Substitutions in a minibinder against a folate synthesis protein

Target sequence: MVKNNLDDYTLRLIADYNCKIITMHSLTVPPQKQKCLDFDKSPLASLNIWTEQEITKLEKCGFDRKNIILDPGIGFGKSVYQNLYILQHTKEFKNLGCEILVGHSRKSYISAFYNSKASERDLETIAISKYLMKNVVDYLRVHNVIEHQRFFVADHMIKYV

Starting binder sequence: MSKLRLIIDDDEELTEEERAKRKEEMIETIKKEGKEKEFVVGLSGDDFELVPDKEIITKIYKD

Predicted complex (target, then binder):
């Protein structure tokens, strides 16, 4: 399957209007089920190589770093271990001057803990979202936004004295 | 105040023709409104999208 990538003209247009841009890491395009990051490096080392390349590319198109949103691509070319390791260490990307997005919702790594289909994974998704909130993520891409809102309102209110 | 934003993931799959049409619509929207509104453009594997402010929930407080 041929993936749509934005051409240089379109990227420069988006940058000229000061739009924010989300860029996501995927080991292959399209994703291949049996392939994952190199086991000889930590998952963060592999992603740091990618972030440097992406930031440089987007800066040359005219983007300020404050308008770049980095997405490590949970479920896109990572093993269960590699996905969990990345989720645990999202704050490691904060010092790049970019914002951080995580799209962990309903992904198949959850089935390693409890055999479930995607529609049944919202409980685990919200638990991980709470953990990510403590790790200074700026955006969460999730399916059940309403349940997230309800959860986080309750989580905030119980702490409010 | 720190902000956490939620973006809807709808699992939509598009044909190449639908993607090309959405790219044109995105470009036109940015040209018409981009000086007045903040837009987020996503590159998410084989997708891109224009994320309007109303789909971003901004009032989840962090301690």
């Amino acid at each position: 399957m041929v993936k749509n990538n934005l051409d240089d003209y379109t990227l420069r247009l988006i940058a000229d209007y000061n739009c924010k841009i989300i860029t996501m890491h995927s080991l292959t395009v399209p994703p291949q089920k049996q392939k994952c990051l190199d086991f000889d490096k930590s998952p963060l080392a592999s992603l740091n190589i990618w972030t440097e390349q992406e930031i440089t590319k987007l800066e040359k198109c005219g983007f300020d770093r404050k308008n770049i949103i980095l997405d490590p691509g949970i479920g896109f070319g990572k093993s269960v271990y590699q996905n969990l390791y990345i989720l645990q260490h999202t704050k490691e990307f904060k010092n790049l001057g970019c914002e951080i997005l995580v799209g962990h919702s309903r992904k198949s790594y959850i089935s390693a803990f409890y055999n479930s289909k995607a529609s049944e994974r919202d409980l685990e998704t919200i638990a991980i979202s709470k953990y990510l909130m403590k790790n200074v993520v700026d955006y969460l891409r999730v399916h059940n936004v309403i349940e997230h809102q309800r959860f986080f309102v309750a989580d905030h209110m119980i702490k409010y004295v | 105040m720190s902000k956490l934003r939620l973006i809807i993931d709808d699992d939509e799959e598009l044909t190449e023709e639908e993607r090309a049409k959405r790219k044109e619509e995105m470009i036109e929207t940015i040209k018409k409104e981009g000086k007045e509104k903040e837009f987020v453009v996503g590159l998410s594997g084989d997708d891109f999208e224009l994320v309007p402010d109303k789909e971003i929930i901004t009032k989840i407080y962090k301690d």

The target was the spotted fever group's folate synthesis bifunctional protein, possibly just one domain of it. Two strands of the 63-residue binder made backbone hydrogen bonds to it, the first along target Asp138 to Val142 and the second along target Lys20 to Ile22. The binder's helix lay against target Thr10, Leu13 and Tyr17, and its last strand met the target helix carrying Val145 and His156. All structures and binding effects here are computed estimates that would need testing in the lab.

1. Binder Phe39, in the second strand, was changed to Tyr. Its backbone had been hydrogen-bonded to target Lys20. With this substitution, predicted binding stayed about where it was. Tyr kept that bond and added a backbone bond to target Asn18, with no evident benefit. The starting design remained the current lead.

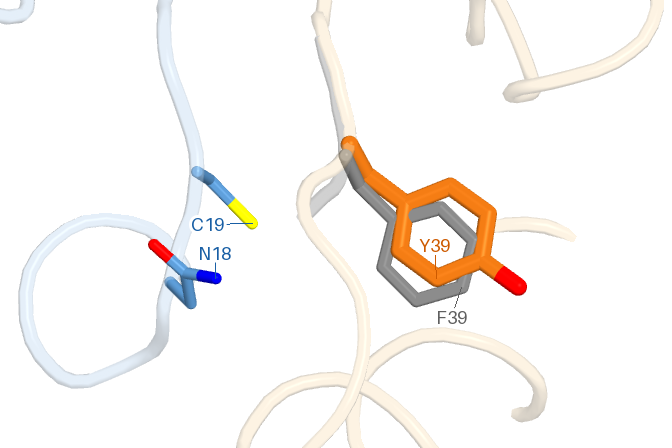
Binder Phe39 to Tyr, with the old side chain in gray, the new one in orange, and target Asn18 and Cys19 in blue. Only one of the repeated predictions is pictured each time, with dashes for its possible hydrogen bonds; the text follows the consensus of the predictions, so the two can differ.

2. This trial combined binder Leu4 to Lys with Ile30 to Trp. Leu4, in the first strand, had touched target Met133, Asp138, Tyr139 and Leu140, while Ile30, in the helix, had touched target Tyr17 and Cys19. Swapping in the pair left a weaker predicted binder, and both were dropped. The variant could not be placed reliably. A charge among nonpolar neighbors or an oversized ring could have been responsible.

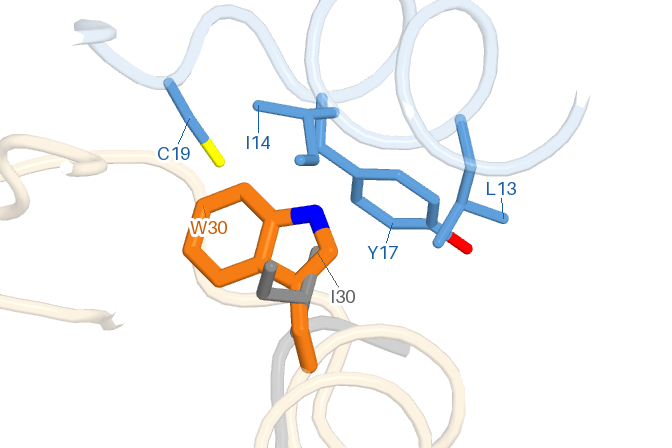
Binder Ile30 to Trp, overlaid on the earlier design's pose, with target Leu13, Ile14, Tyr17 and Cys19.

3. Binder Leu4, lying against target Met133 and Asp138 through Leu140, was changed to Trp. Taken on its own, this appeared about neutral in the prediction and was not kept. Trp found no steady contact and the binder shifted. Binder Arg5 lost its hold on target Asp138 and Tyr139, but new contacts, such as binder Met26 with target Leu6, may have compensated.

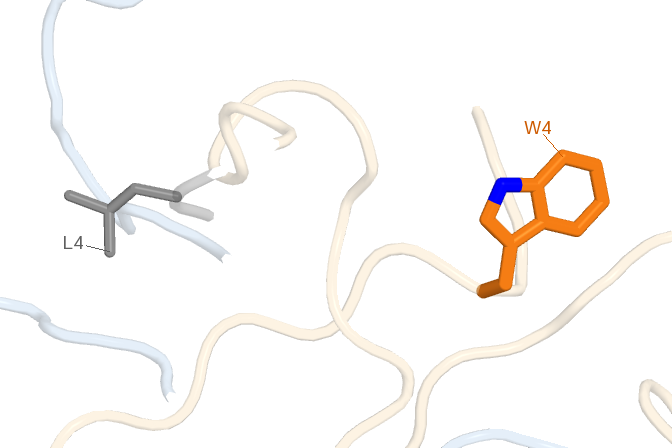
Binder Leu4 to Trp, with the old binder overlaid on the new pose.

4. Binder Leu4 to Met put a flexible nonpolar chain into the same patch around target Met133. Predicted affinity was on a par with the current lead, so Leu stayed. Met reached only target Met133 and Leu140, which perhaps preserved the useful hydrophobic part of the contact.

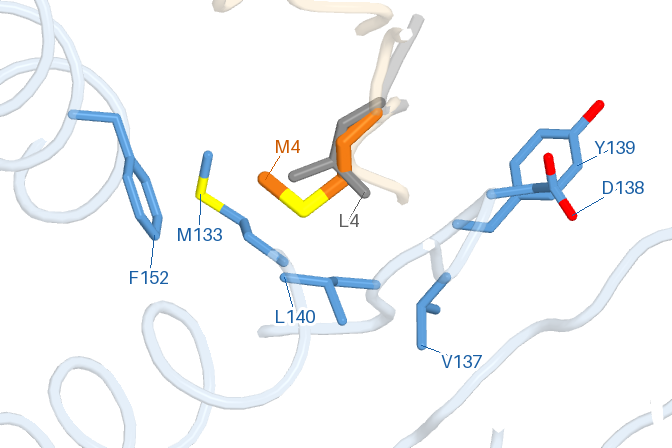
Binder Leu4 to Met, with target Met133, Val137, Asp138, Tyr139, Leu140 and Phe152.

5. Binder Ile30, which rested against target Tyr17 and Cys19, was changed to Thr. Predicted binding deteriorated versus the current lead, and Ile stayed. No reliable bound arrangement emerged. Thr is branched like Ile but smaller and polar, so it probably covered this hydrophobic surface less well.

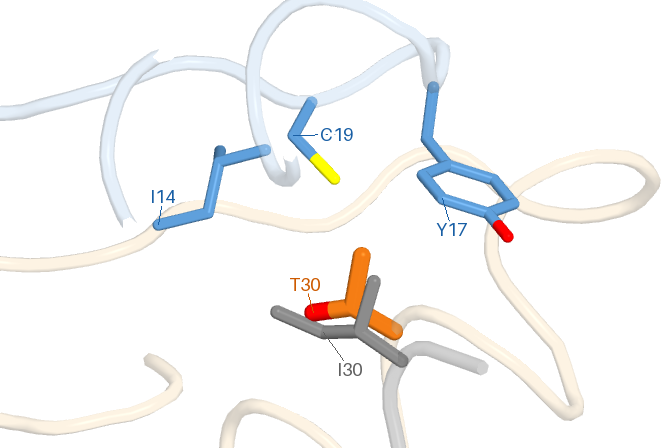
Binder Ile30 to Thr, with target Ile14, Tyr17 and Cys19.

6. Binder Phe39 to Tyr came with Asp46 to Glu. Phe39 had a backbone bond to target Lys20, and Asp46, in a loop, only grazed target Lys3. In the model, the variant looked neither better nor worse than the current lead, and it was set aside. Tyr again added a backbone bond to target Asn18. Glu merely brushed target Asn4 and was probably too peripheral to matter.

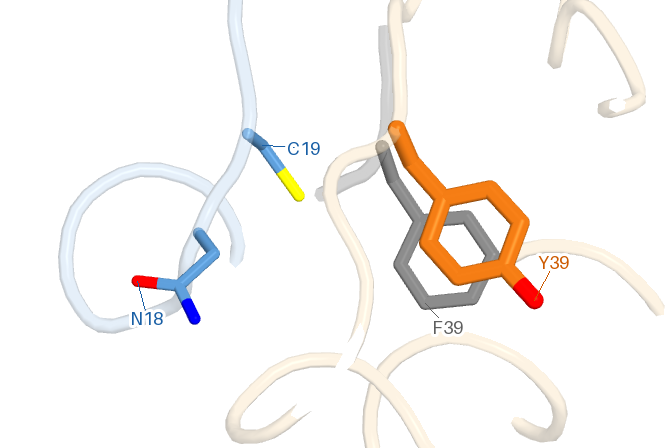
Binder Phe39 to Tyr in the double variant, with target Asn18 and Cys19.

7. Binder Phe39 to Leu was paired with Asp63 to Gln. Phe39 had its backbone bond to target Lys20, and the terminal Asp63 had a salt bridge to target Lys159. With this pair, predicted binding got better, and the variant became the current lead. Leu kept the backbone bond, while Gln had no lasting contact. Elsewhere, binder Leu6, Met26 and Glu38 picked up target His148, Leu6 and Lys20, respectively. Those gains may have outweighed the lost salt bridge, but neither substitution could be credited alone.

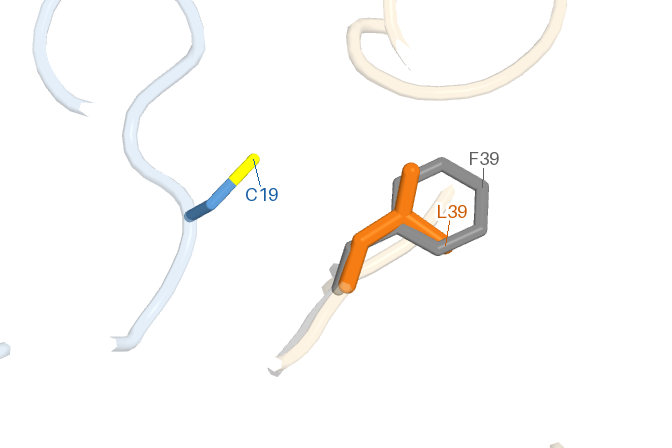
Binder Phe39 to Leu, with target Cys19.

8. This trial joined binder Arg5 to Met with Leu43 to Trp. Arg5 had bonded to target Tyr139 and Leu140, close to the like charge of target Lys20. Leu43 had touched target Leu6 and Ile21, with backbone bonds to target Ile22 and Met24. Swapping both in left a binder predicted to be about equally good, and neither was kept. The binder shifted, with Met against target Ile22, Leu101 and Arg141, and Trp against target Lys3 and Met24. Relief of charge repulsion may have offset the lost contacts.

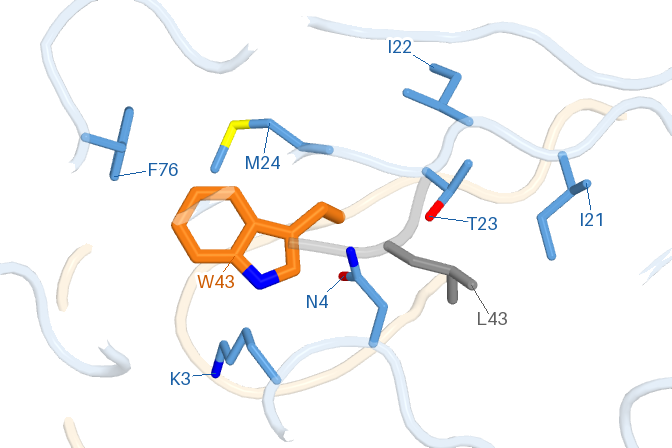
Binder Leu43 to Trp, with target Lys3, Asn4, Ile21, Ile22, Thr23, Met24 and Phe76.

9. Binder Ile30, now touching target Leu13, Tyr17 and Cys19, was changed to Lys. On its own, this appeared to strongly disfavor binding in the model, and it was discarded. As with Thr and the Trp-containing pair, the binder had no dependable placement. The likely reason was that this patch suited a medium-sized nonpolar residue and made burying a charge costly.

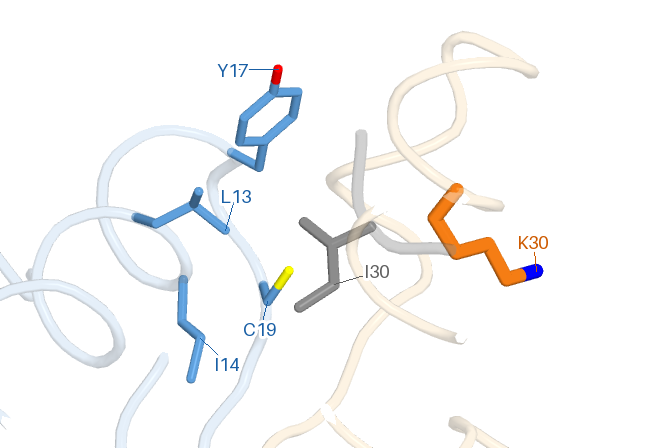
Binder Ile30 to Lys, overlaid on the earlier design's pose, with target Leu13, Ile14, Tyr17 and Cys19.

10. Binder Leu39, bonded through its backbone to target Lys20, was changed to Met. Computed affinity came out about level, so Leu stayed. Met made the same bond, as had every residue tried here, suggesting that this position worked largely through its main chain.

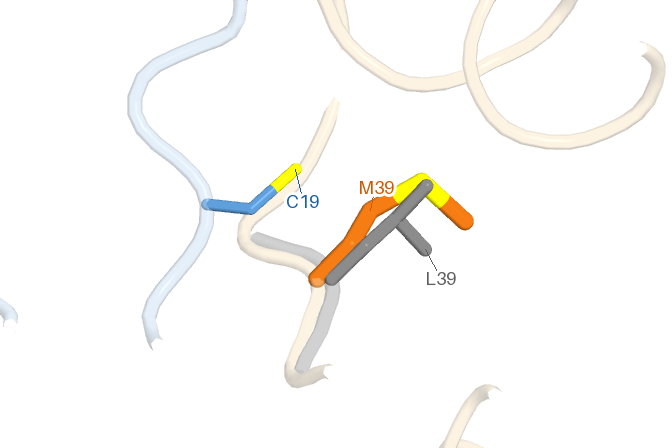
Binder Leu39 to Met, with target Cys19.

11. Binder Lys59, in the last strand and without a steady target partner, was changed to Phe. Predicted binding improved greatly over the current lead, and the substitution was carried forward. The ring settled against target Phe152, Val153 and His156, and binder Tyr61 gained a hydrogen bond to the backbone of target Met133. Covering this largely nonpolar helix face probably outweighed losses elsewhere, including binder Leu43's backbone bond to target Met24.

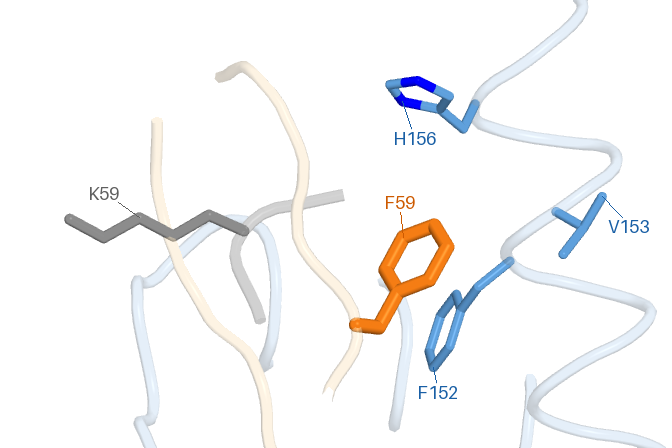
Binder Lys59 to Phe, with the old binder overlaid on the new pose beside target Phe152, Val153 and His156.

12. Binder Gly45 to Pro came with Tyr61 to Phe. The loop backbone at Gly45 had bonded to target Asn5, while Tyr61 had touched target Met133 and bonded to its backbone. In the model, the variant looked like a far worse binder than the current lead, and it was dropped. Pro met target Met24, Ser26 and Val29, and Phe61 met target Met133 and Phe152, but both hydrogen bonds disappeared. Binder Phe59 also lost target Val153 and His156. Either Pro's rigid backbone, which lacks an NH, or the missing Tyr hydroxyl could have contributed.

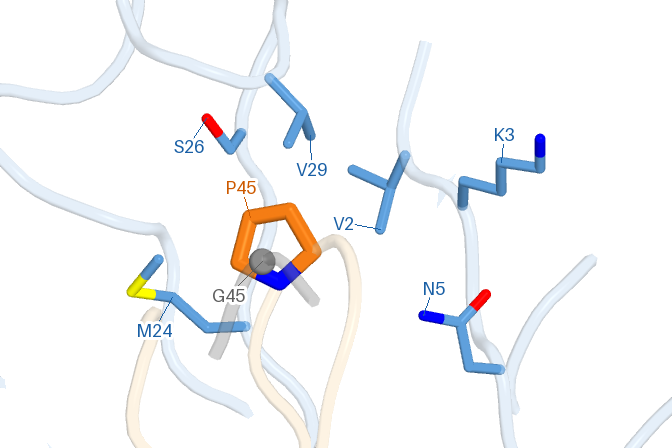
Binder Gly45 to Pro, with target Val2, Lys3, Asn5, Met24, Ser26 and Val29.

13. Binder Phe59, lying on target Phe152, Val153 and His156, was changed to Tyr. Here predicted binding got better, and this became the current lead. Tyr retained only the contact with target Phe152, so the contacts did not explain the gain. Its hydroxyl may simply have suited a partly exposed position.

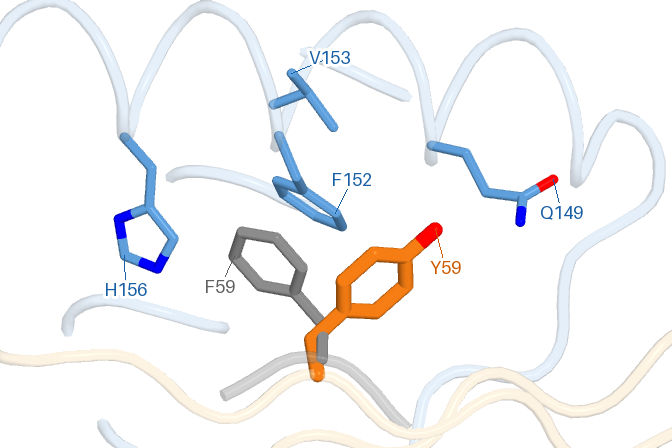
Binder Phe59 to Tyr, with target Gln149, Phe152, Val153 and His156.

14. Binder Gly42, in the second strand and just skimming target Ile22, was changed to Ala. Swapping in Ala left a weaker predicted binder, so Gly stayed. Ala made fuller contact with target Ile22, but despite some other gains, binder Phe48 lost target Thr10 and Leu11, and binder Leu4 lost target Phe152. The added methyl may have acted as a wedge.

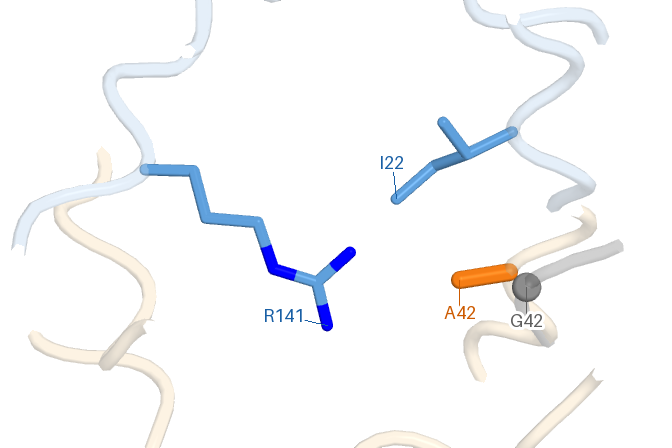
Binder Gly42 to Ala, with target Ile22 and Arg141.

15. Binder Asp11, a loop residue hydrogen-bonded to target His143, was changed to Glu. Taken alone, this was predicted to disfavor binding sharply, and Asp was retained. Glu found no steady partner and the binder shifted. Binder Asp9 gained a salt bridge to target Arg141 but lost its backbone bond to target Val142. Since the charge was unchanged, the extra length probably spoiled the geometry.

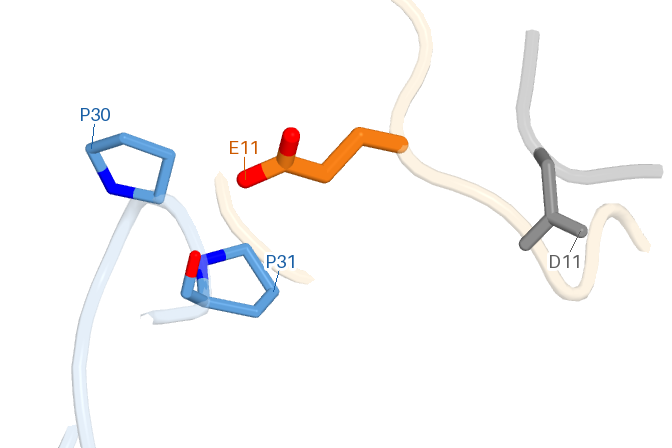
Binder Asp11 to Glu, with the old binder overlaid on the new pose beside target Pro30 and Pro31.

16. Binder Leu6, in the first strand against target Leu140 and Phe152, was changed to Met. Predicted affinity roughly matched the current lead, and Leu stayed. Met kept target Phe152 and exchanged target Leu140 for Val142, Val145 and His148, apparently an even trade of mostly nonpolar contacts.

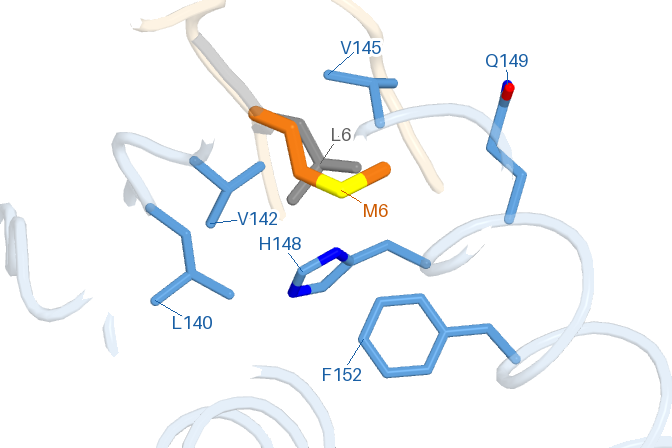
Binder Leu6 to Met, with target Leu140, Val142, Val145, His148, Gln149 and Phe152.

The best design came from trial 13 and carried Phe39 to Leu, Lys59 to Tyr and Asp63 to Gln. It was predicted to bind far better than the start, with a confidently modelled interface.

Final binder sequence: MSKLRLIIDDDEELTEEERAKRKEEMIETIKKEGKEKELVVGLSGDDFELVPDKEIITYIYKQ

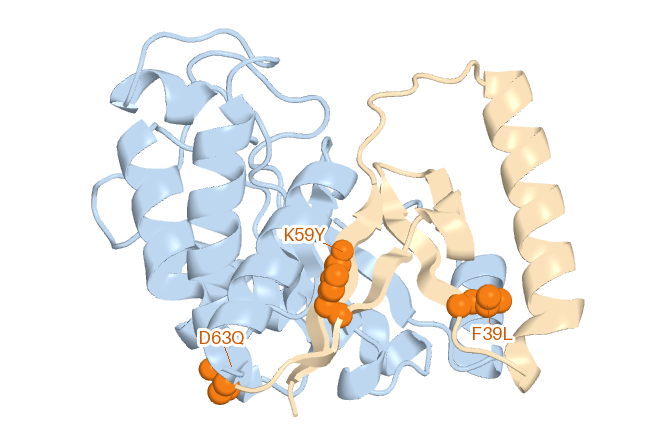
The whole final complex, with the target in pale blue, the binder in pale orange, and side chains that differ from the start as orange spheres.

Overall, the predictions favored a binder that paired with both target strand edges, through binder Arg5, Ile7 and Asp9 on one side and Leu39, Val41 and Leu43 on the other. The clearest gain came from an aromatic ring at binder position 59 against target Phe152, with Tyr preferred to Phe. The predictions also favored nonpolar Ile at binder position 30 against target Tyr17 and Cys19, short Asp at 11 for target His143, and Gly at 42 beside target Ile22. Binder Gly45 and Tyr61 looked worth keeping, though they were only changed together. Binder positions 4, 6 and 39 accepted Leu or Met about equally. The things to avoid were polar or charged residues at binder position 30 and even one extra carbon at 11 or 42.